Q: A lysine near the end of a helix, flanked by an alanine and a methionine, stands out in this site on a glycine-rich domain-containing protein from Streptomyces. How does a nanobody meet it?

The target: MLTVSDLISPAAFLSVVGTVQDANPGMDGGMAQRIASEGLKFVVACAKMPDVALAPSRVVDEGWHALILHTKAYEELCASLGDFVHHYPATTRTTTTR

The starting nanobody: QVQLQESGGGLVQAGGSLRLSCAASAALLDLLIIGWYRQAPGKERAAAAAAFAGGSANAADSVKGRFTISRDNAKNTVYLQMNSLKPEDTAVYYCAASVTLSPDWDYWGQGTQVTVSS

Co-folded model of the target and the binder:
Amino acid sequence: MLTVSDLISPAAFLSVVGTVQDANPGMDGGMAQRIASEGLKFVVACAKMPDVALAPSRVVDEGWHALILHTKAYEELCASLGDFVHHYPATTRTTTTR
Amino acid sequence: QVQLQESGGGLVQAGGSLRLSCAASAALLDLLIIGWYRQAPGKERAAAAAAFAGGSANAADSVKGRFTISRDNAKNTVYLQMNSLKPEDTAVYYCAASVTLSPDWDYWGQGTQVTVSS
Repeated sequence: MLTVSDLISPAAFLSVVGTVQDANPGMDGGMAQRIASEGLKFVVACAKMPDVALAPSRVVDEGWHALILHTKAYEELCASLGDFVHHYPATTRTTTTR
Repeated sequence: QVQLQESGGGLVQAGGSLRLSCAASAALLDLLIIGWYRQAPGKERAAAAAAFAGGSANAADSVKGRFTISRDNAKNTVYLQMNSLKPEDTAVYYCAASVTLSPDWDYWGQGTQVTVSS
């Protein structure tokens, strides 16, 4: 089964959760943790299927944006997955340009 | 261990339709991603469609507009609706699923043959 510790270090994950909380004052810590986890799962899914354009839900997109801000952790994650998952600043919800 | 069972393959005339099913032995929401690969004779296995548990499901660009993936979480089943079939769609279609974070897919079905006659 998927676990967060299989993807990034606990310290890096907690930093991403903090970013989600900072962007959503008053958000429950469990919800912020879930958002970060869903963003991380999305990156893994995109790396497994580069030929299929996947779009994140709003919740997933929030976690993904928070993860990207941790650029060293994000670079290391993508390197371990064997593909860099790009985010475009425009409002597109696809990851099809590798 | 997750078991995947494909069904719905067969012989169809060009322009026809088929719907493939992949029944999973685990809840679809517990999978990271589940999808369809196909392998034509003499070709490499290629992605046809995928469904991400936390969001979207889509077909690969090569079959976009003709193939649609859908899911029924209550039955732990994903479907591949294949319309406007062409002879080049002839292949063995495999269901695949992943629950781990490695680049390798964790589980594969046995495959179901789709043959499109001209």

A: With sequential numbering along each chain, that lysine is the target's K48. The binder's CDR3 surrounds it with hydrogen bonds from S98 and the backbones of S102 and D104, while W105 lies against it. CDR1 touches the same helix, and CDR2 reaches the following loop. Nothing is measured in a lab: structures are computed, and each effect is judged by how a model scores the interface.

Q: Each candidate modifies the template, the best binder so far. What about N to G at position 58, T to S at position 100 and P to L at position 103?

A: It is inferior by the score and has no reliable pose. Glycine cannot make the side-chain hydrogen bond from the binder's N58 to the target's A53 backbone, but the responsible replacement is unclear.

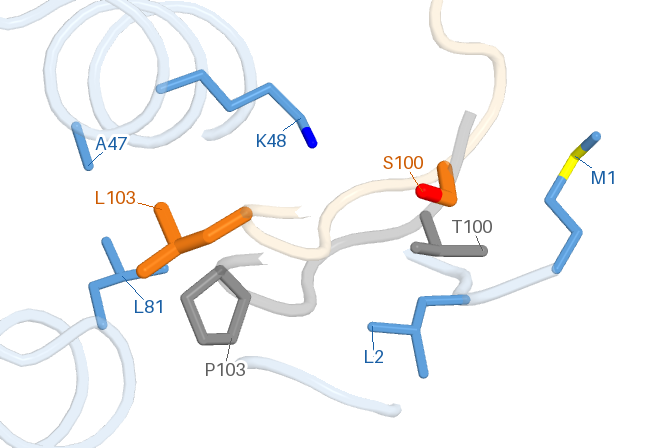
P to L at position 103 and T to S at position 100 near target L2, K48 and L81, with old side chains gray, new ones orange and target residues blue. These views use one predicted model apiece and draw its polar contacts as dashes; only those that persist from model to model count as bonds in the text.

Q: And A to T at position 57, N to G at position 58 and D to S at position 104?

A: These are predicted to impair binding, again leaving the pose uncertain. The binder's A57 has no steady contact and its D104 binds target K48 through backbone, so neither offers an obvious explanation.

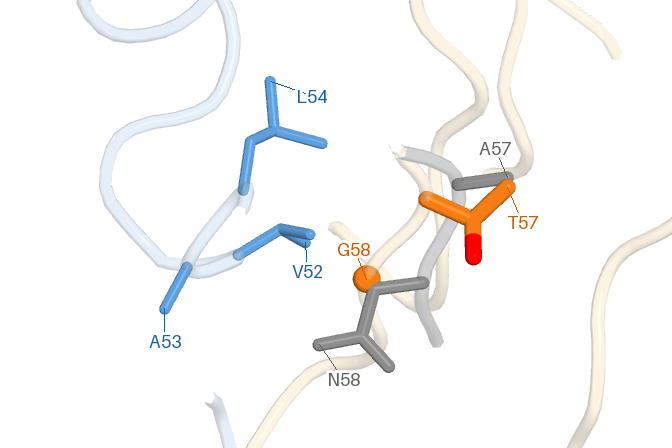
N to G at position 58 and A to T at position 57 near target V52, A53 and L54.

Q: What about L to Y at position 32, I to L at position 33 and N to G at position 58?

A: This candidate is superior by the score and becomes the template. In CDR1, Y32 keeps only target K41, whose long side chain can suit an aromatic ring, and L33 trades target M49 for K48 while keeping A45. G58 gives up the bond to target A53, so that bond seems dispensable here.

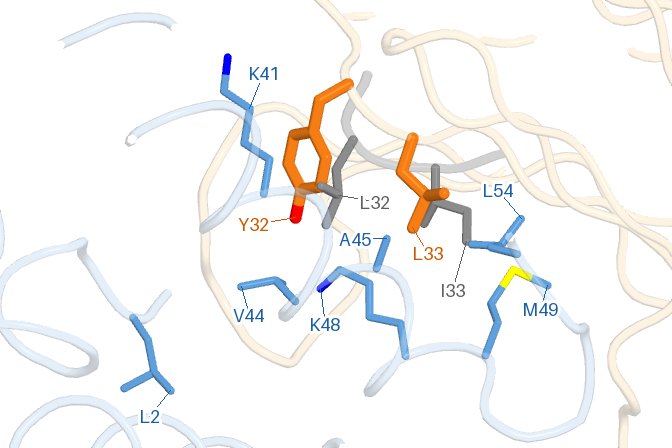
L to Y at position 32 and I to L at position 33 near target K41, A45 and K48.

Q: Y to K at position 32, S to A at position 56 and L to W at position 101?

A: Affinity is expected to fall sharply, and no dependable pose emerges. Binder L101 sits against target L7, L40, K41 and V44, where tryptophan may fit poorly. Lysine at 32 could also repel target K41.

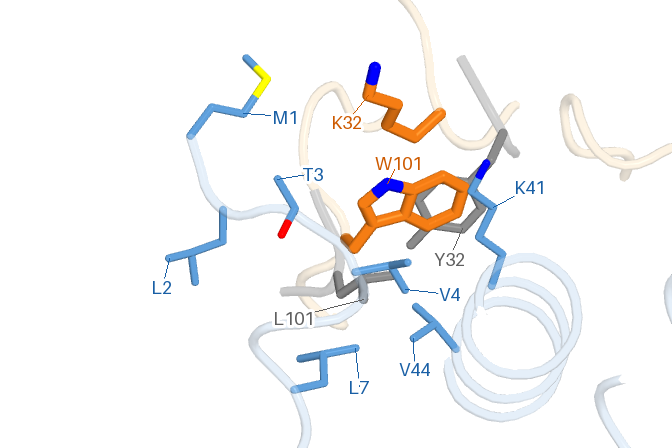
L to W at position 101 and Y to K at position 32 near target L7, K41 and V44.

Q: Y to F at position 32, G to L at position 54 and T to I at position 100?

A: The set is predicted to be very harmful, with the binding position unresolved. In CDR2, G54 bonds through its backbone to target S57, perhaps in a geometry that larger residues disturb.

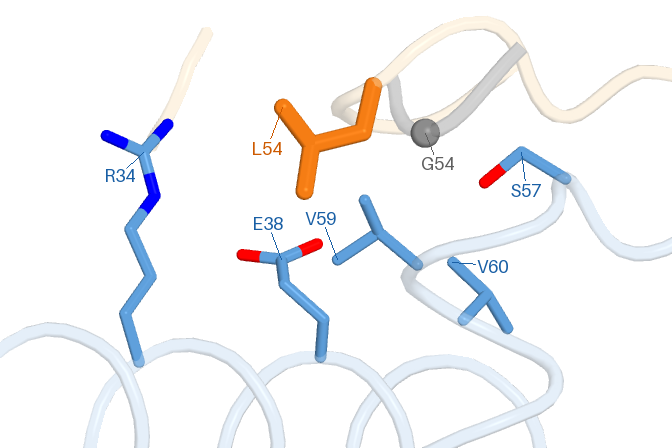
G to L at position 54 near target E38, S57 and V60.

Q: S to A at position 56, L to V at position 101 and D to R at position 106?

A: By the score this is far inferior, with no trustworthy pose. Alanine lacks the hydroxyl that links binder S56 to target A55, and valine may underfill the patch that binder L101 covers.

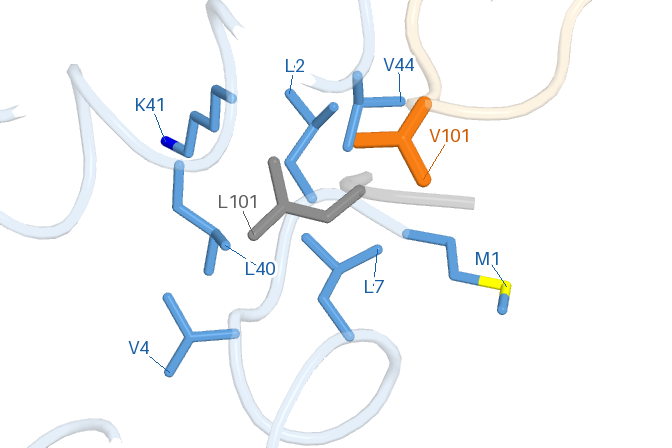
L to V at position 101 near target L7, L40 and V44.

Q: How about S to G at position 56, T to S at position 100 and P to L at position 103?

A: They are expected to enhance affinity greatly, and all enter the template. Where T100 only grazed the target, S100 rests on its M1 and bonds to its L2 backbone. L103 swaps proline's backbone bond to target K48 for nonpolar contact with A47, K48 and L81.

G56 loses serine's bond, but the binder's G55 and A57 now pair backbone to backbone with target S57 and A55, respectively, perhaps thanks to glycine's flexibility. The same CDR3 replacements appear in the inferior first candidate, so context evidently matters.

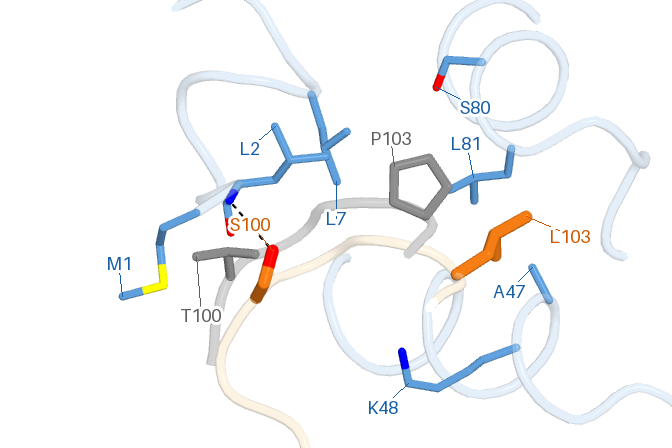
P to L at position 103 and T to S at position 100 near target M1, L2, K48 and L81.

Q: A to I at position 50, G to L at position 55 and W to L at position 105?

A: Binding is predicted to be severely impaired, and the pose is uncertain. Binder A50 and W105 both touch target M49, so resizing them may spoil that fit. Leucine at 55 might also disrupt the pairing with target S57.

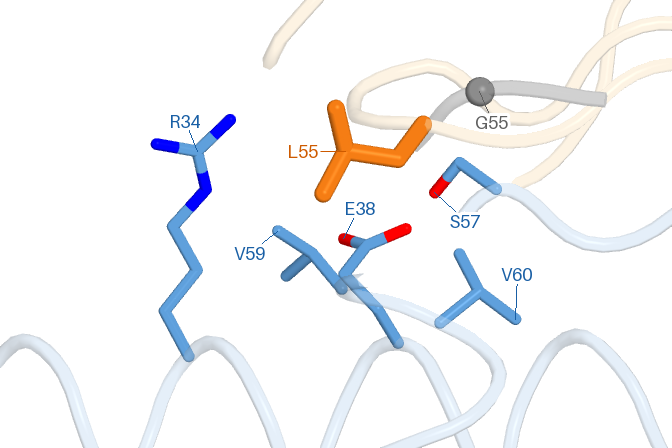
G to L at position 55 near target E38, S57 and V60.

Q: I to M at position 34, A to T at position 57 and V to R at position 99?

A: This candidate is far inferior by the score. Position 34 stays out of contact, and T57 keeps the bond to target A55. Charged R99 loses valine's hold on target M1, and binder S100 and G55 lose their hydrogen bonds, suggesting that both loops loosen.

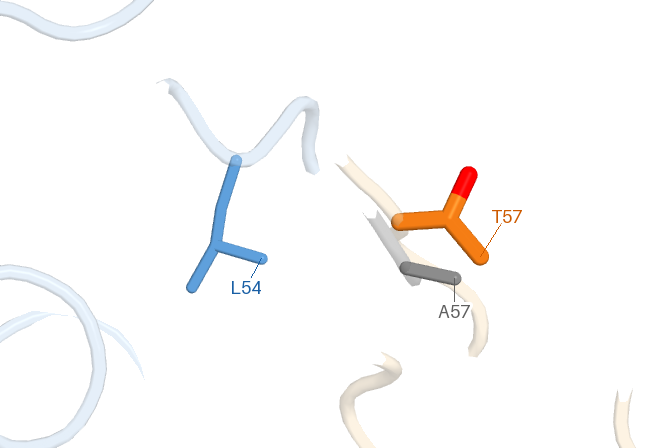
A to T at position 57 near target L54.

Q: V to M at position 99, S to F at position 100 and W to E at position 105?

A: A large drop in affinity is expected. F100 leaves the target's N-terminus for V4, L40, K41 and V44, while binder M99 loses target M1 and binder L101 loses target L2. E105 makes no steady contact despite a charge complementary to target K48, which suggests that tryptophan's broad surface matters more.

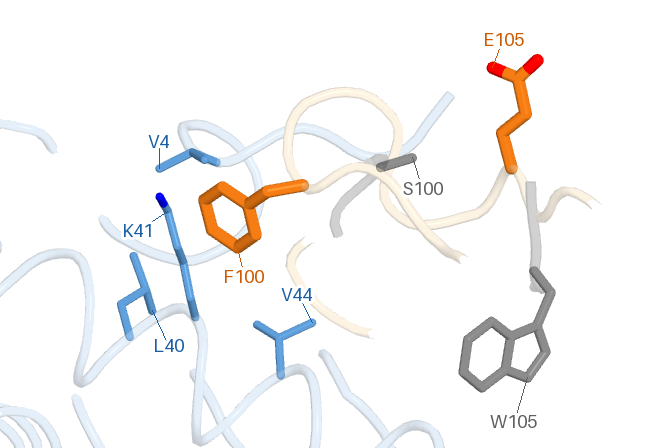
S to F at position 100 and W to E at position 105 near target V4, L40, K41 and V44, with the old binder laid onto the new pose.

Q: Y to F at position 32, F to L at position 52 and G to S at position 56?

A: These are predicted to be very harmful. F32 adds target V44 and A45, but the smaller L52 loses target K41 and V60 while gaining L54. S56 bonds to the target's A55 and S57, yet binder G54 and G55 release S57, apparently a poor exchange.

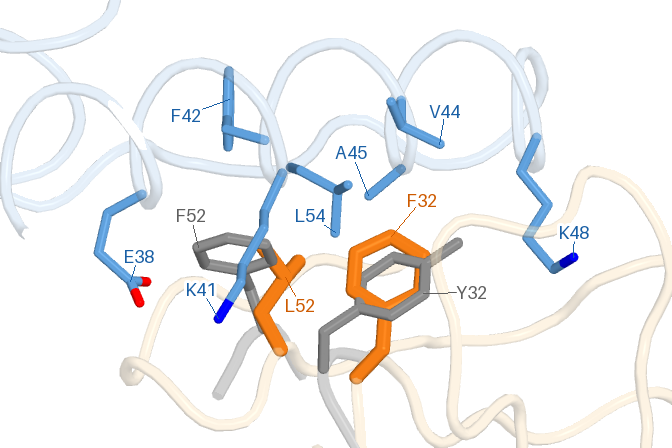
F to L at position 52 and Y to F at position 32 near target K41, F42 and A45.

Q: G to V at position 54, L to N at position 101 and S to D at position 102?

A: The score marks it far inferior, without a credible pose. In the template, L101 pairs with the target's L2 backbone and nestles among V4, L7 and V44, a nonpolar setting that probably disfavors asparagine.

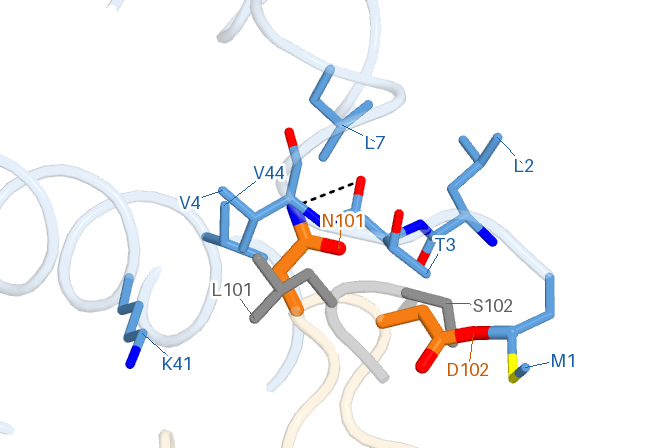
L to N at position 101 and S to D at position 102 near target L2, L7 and V44.

Q: G to S at position 55, L to G at position 101 and S to L at position 102?

A: Binding is predicted to suffer badly, and the pose is unsettled. Glycine removes the side chain filling that nonpolar patch, while leucine may crowd the spot where binder S102 meets target L2 and K48.

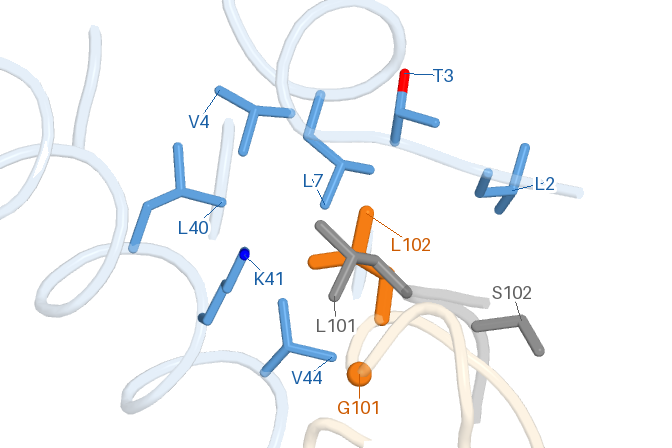
L to G at position 101 and S to L at position 102 near target L2, L7 and V44, with the variant laid onto the earlier pose.

Q: S to L at position 100, L to A at position 103 and D to K at position 104?

A: Together they are expected to reduce affinity greatly. L100 keeps target M1 but loses serine's bond to L2, and short A103 no longer reaches target A47 or L81. K104 preserves the backbone bond to target K48, though the like charges may repel.

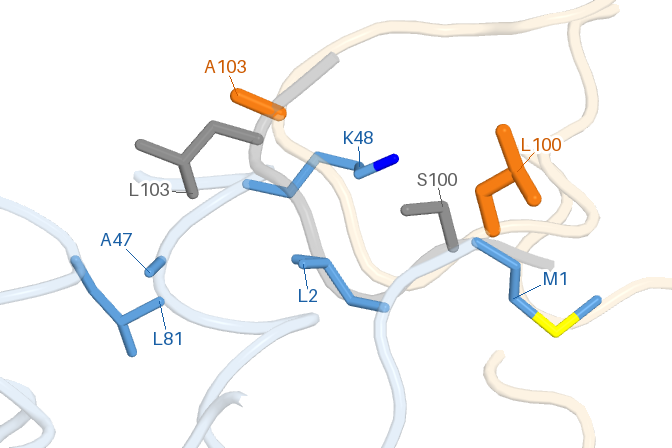
L to A at position 103 and S to L at position 100 near target M1, K48 and L81.

Q: G to V at position 54, G to T at position 58 and D to E at position 104?

A: This one is inferior by the score. The pose shifts, with V54 leaving target S57 for R34 and E38. T58 gains a backbone bond to target A55 and E104 retains the one to K48, but binder L33 loses target A45 and M49.

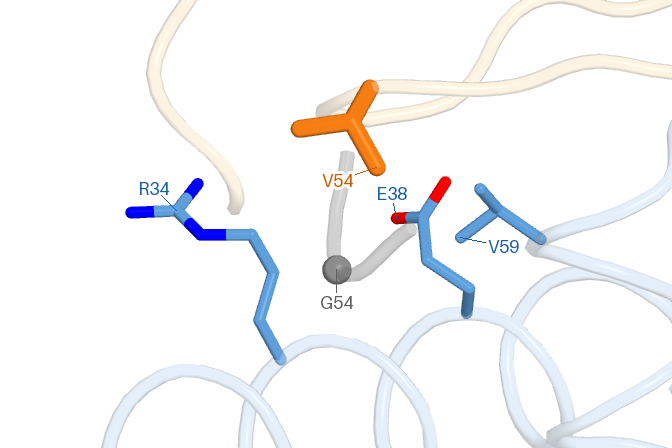
G to V at position 54 near target R34 and E38, with the old binder laid onto the new pose.

Q: G to D at position 55, A to V at position 57 and L to V at position 101?

A: The predicted harm is large. V57 still pairs with target A55, but D55 touches target S57 without glycine's backbone bond. V101 keeps only target K41 and V44, seemingly too short to reach L2, V4 and L7 as well.

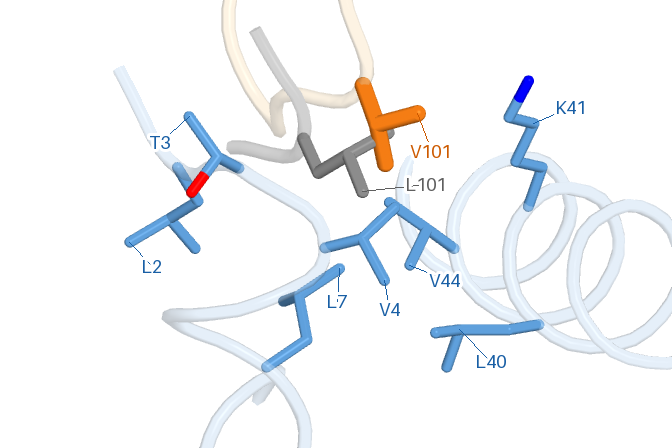
L to V at position 101 near target L2, L7 and V44.

Q: Y to F at position 32, S to G at position 100 and L to K at position 103?

A: These are predicted to impair binding. F32 again spreads onto target V44 and A45, but G100, lacking a hydroxyl, loses the bond to target L2. K103 drops target A47 while bonding to K48 and the L81 backbone, which evidently does not compensate for the losses.

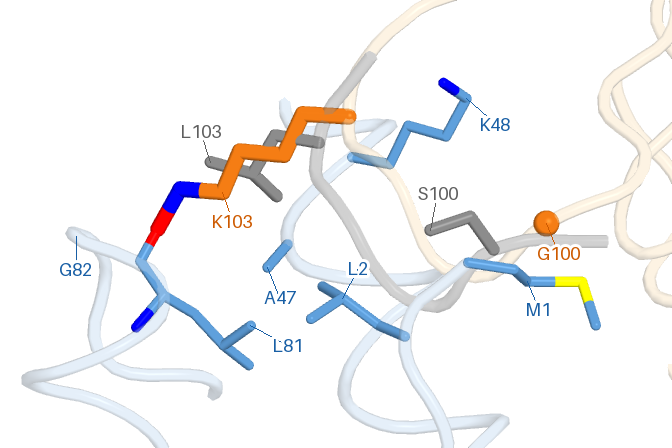
L to K at position 103 and S to G at position 100 near target L2, K48 and L81.

Q: Which design is best overall, and what does this target want?

A: The best carries Y32, L33, G56, G58, S100 and L103. It is far superior to the start by the score, with a confidently predicted interface.

Its sequence: QVQLQESGGGLVQAGGSLRLSCAASAALLDLYLIGWYRQAPGKERAAAAAAFAGGGAGAADSVKGRFTISRDNAKNTVYLQMNSLKPEDTAVYYCAASVSLSLDWDYWGQGTQVTVSS

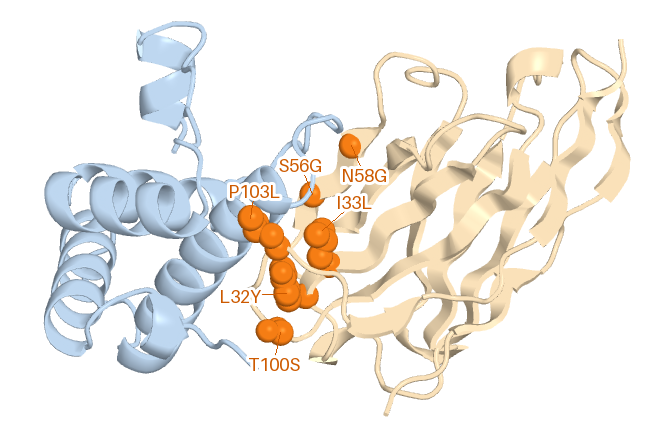
The final complex, target pale blue and binder pale orange, with side chains that differ from the start as orange spheres.

Because replacements come in groups, individual preferences are inferences. The predictions favor a CDR3 with nonpolar V99 on target M1, small polar S100 bonding to target L2, and leucines at 101 and 103 covering the target's L7 and L81 patches. Target K48 is best served by backbone bonds from binder S102 and D104, with S98 and aromatic W105 alongside.

They also favor binder Y32, L33 and aromatic F52 along the target helix, and glycines at binder positions 54 to 56, which let CDR2 meet target A55 and S57 through its backbone. They disfavor enlarging those glycines, resizing L101, putting bulk at position 100, or trading nonpolar contacts for charges.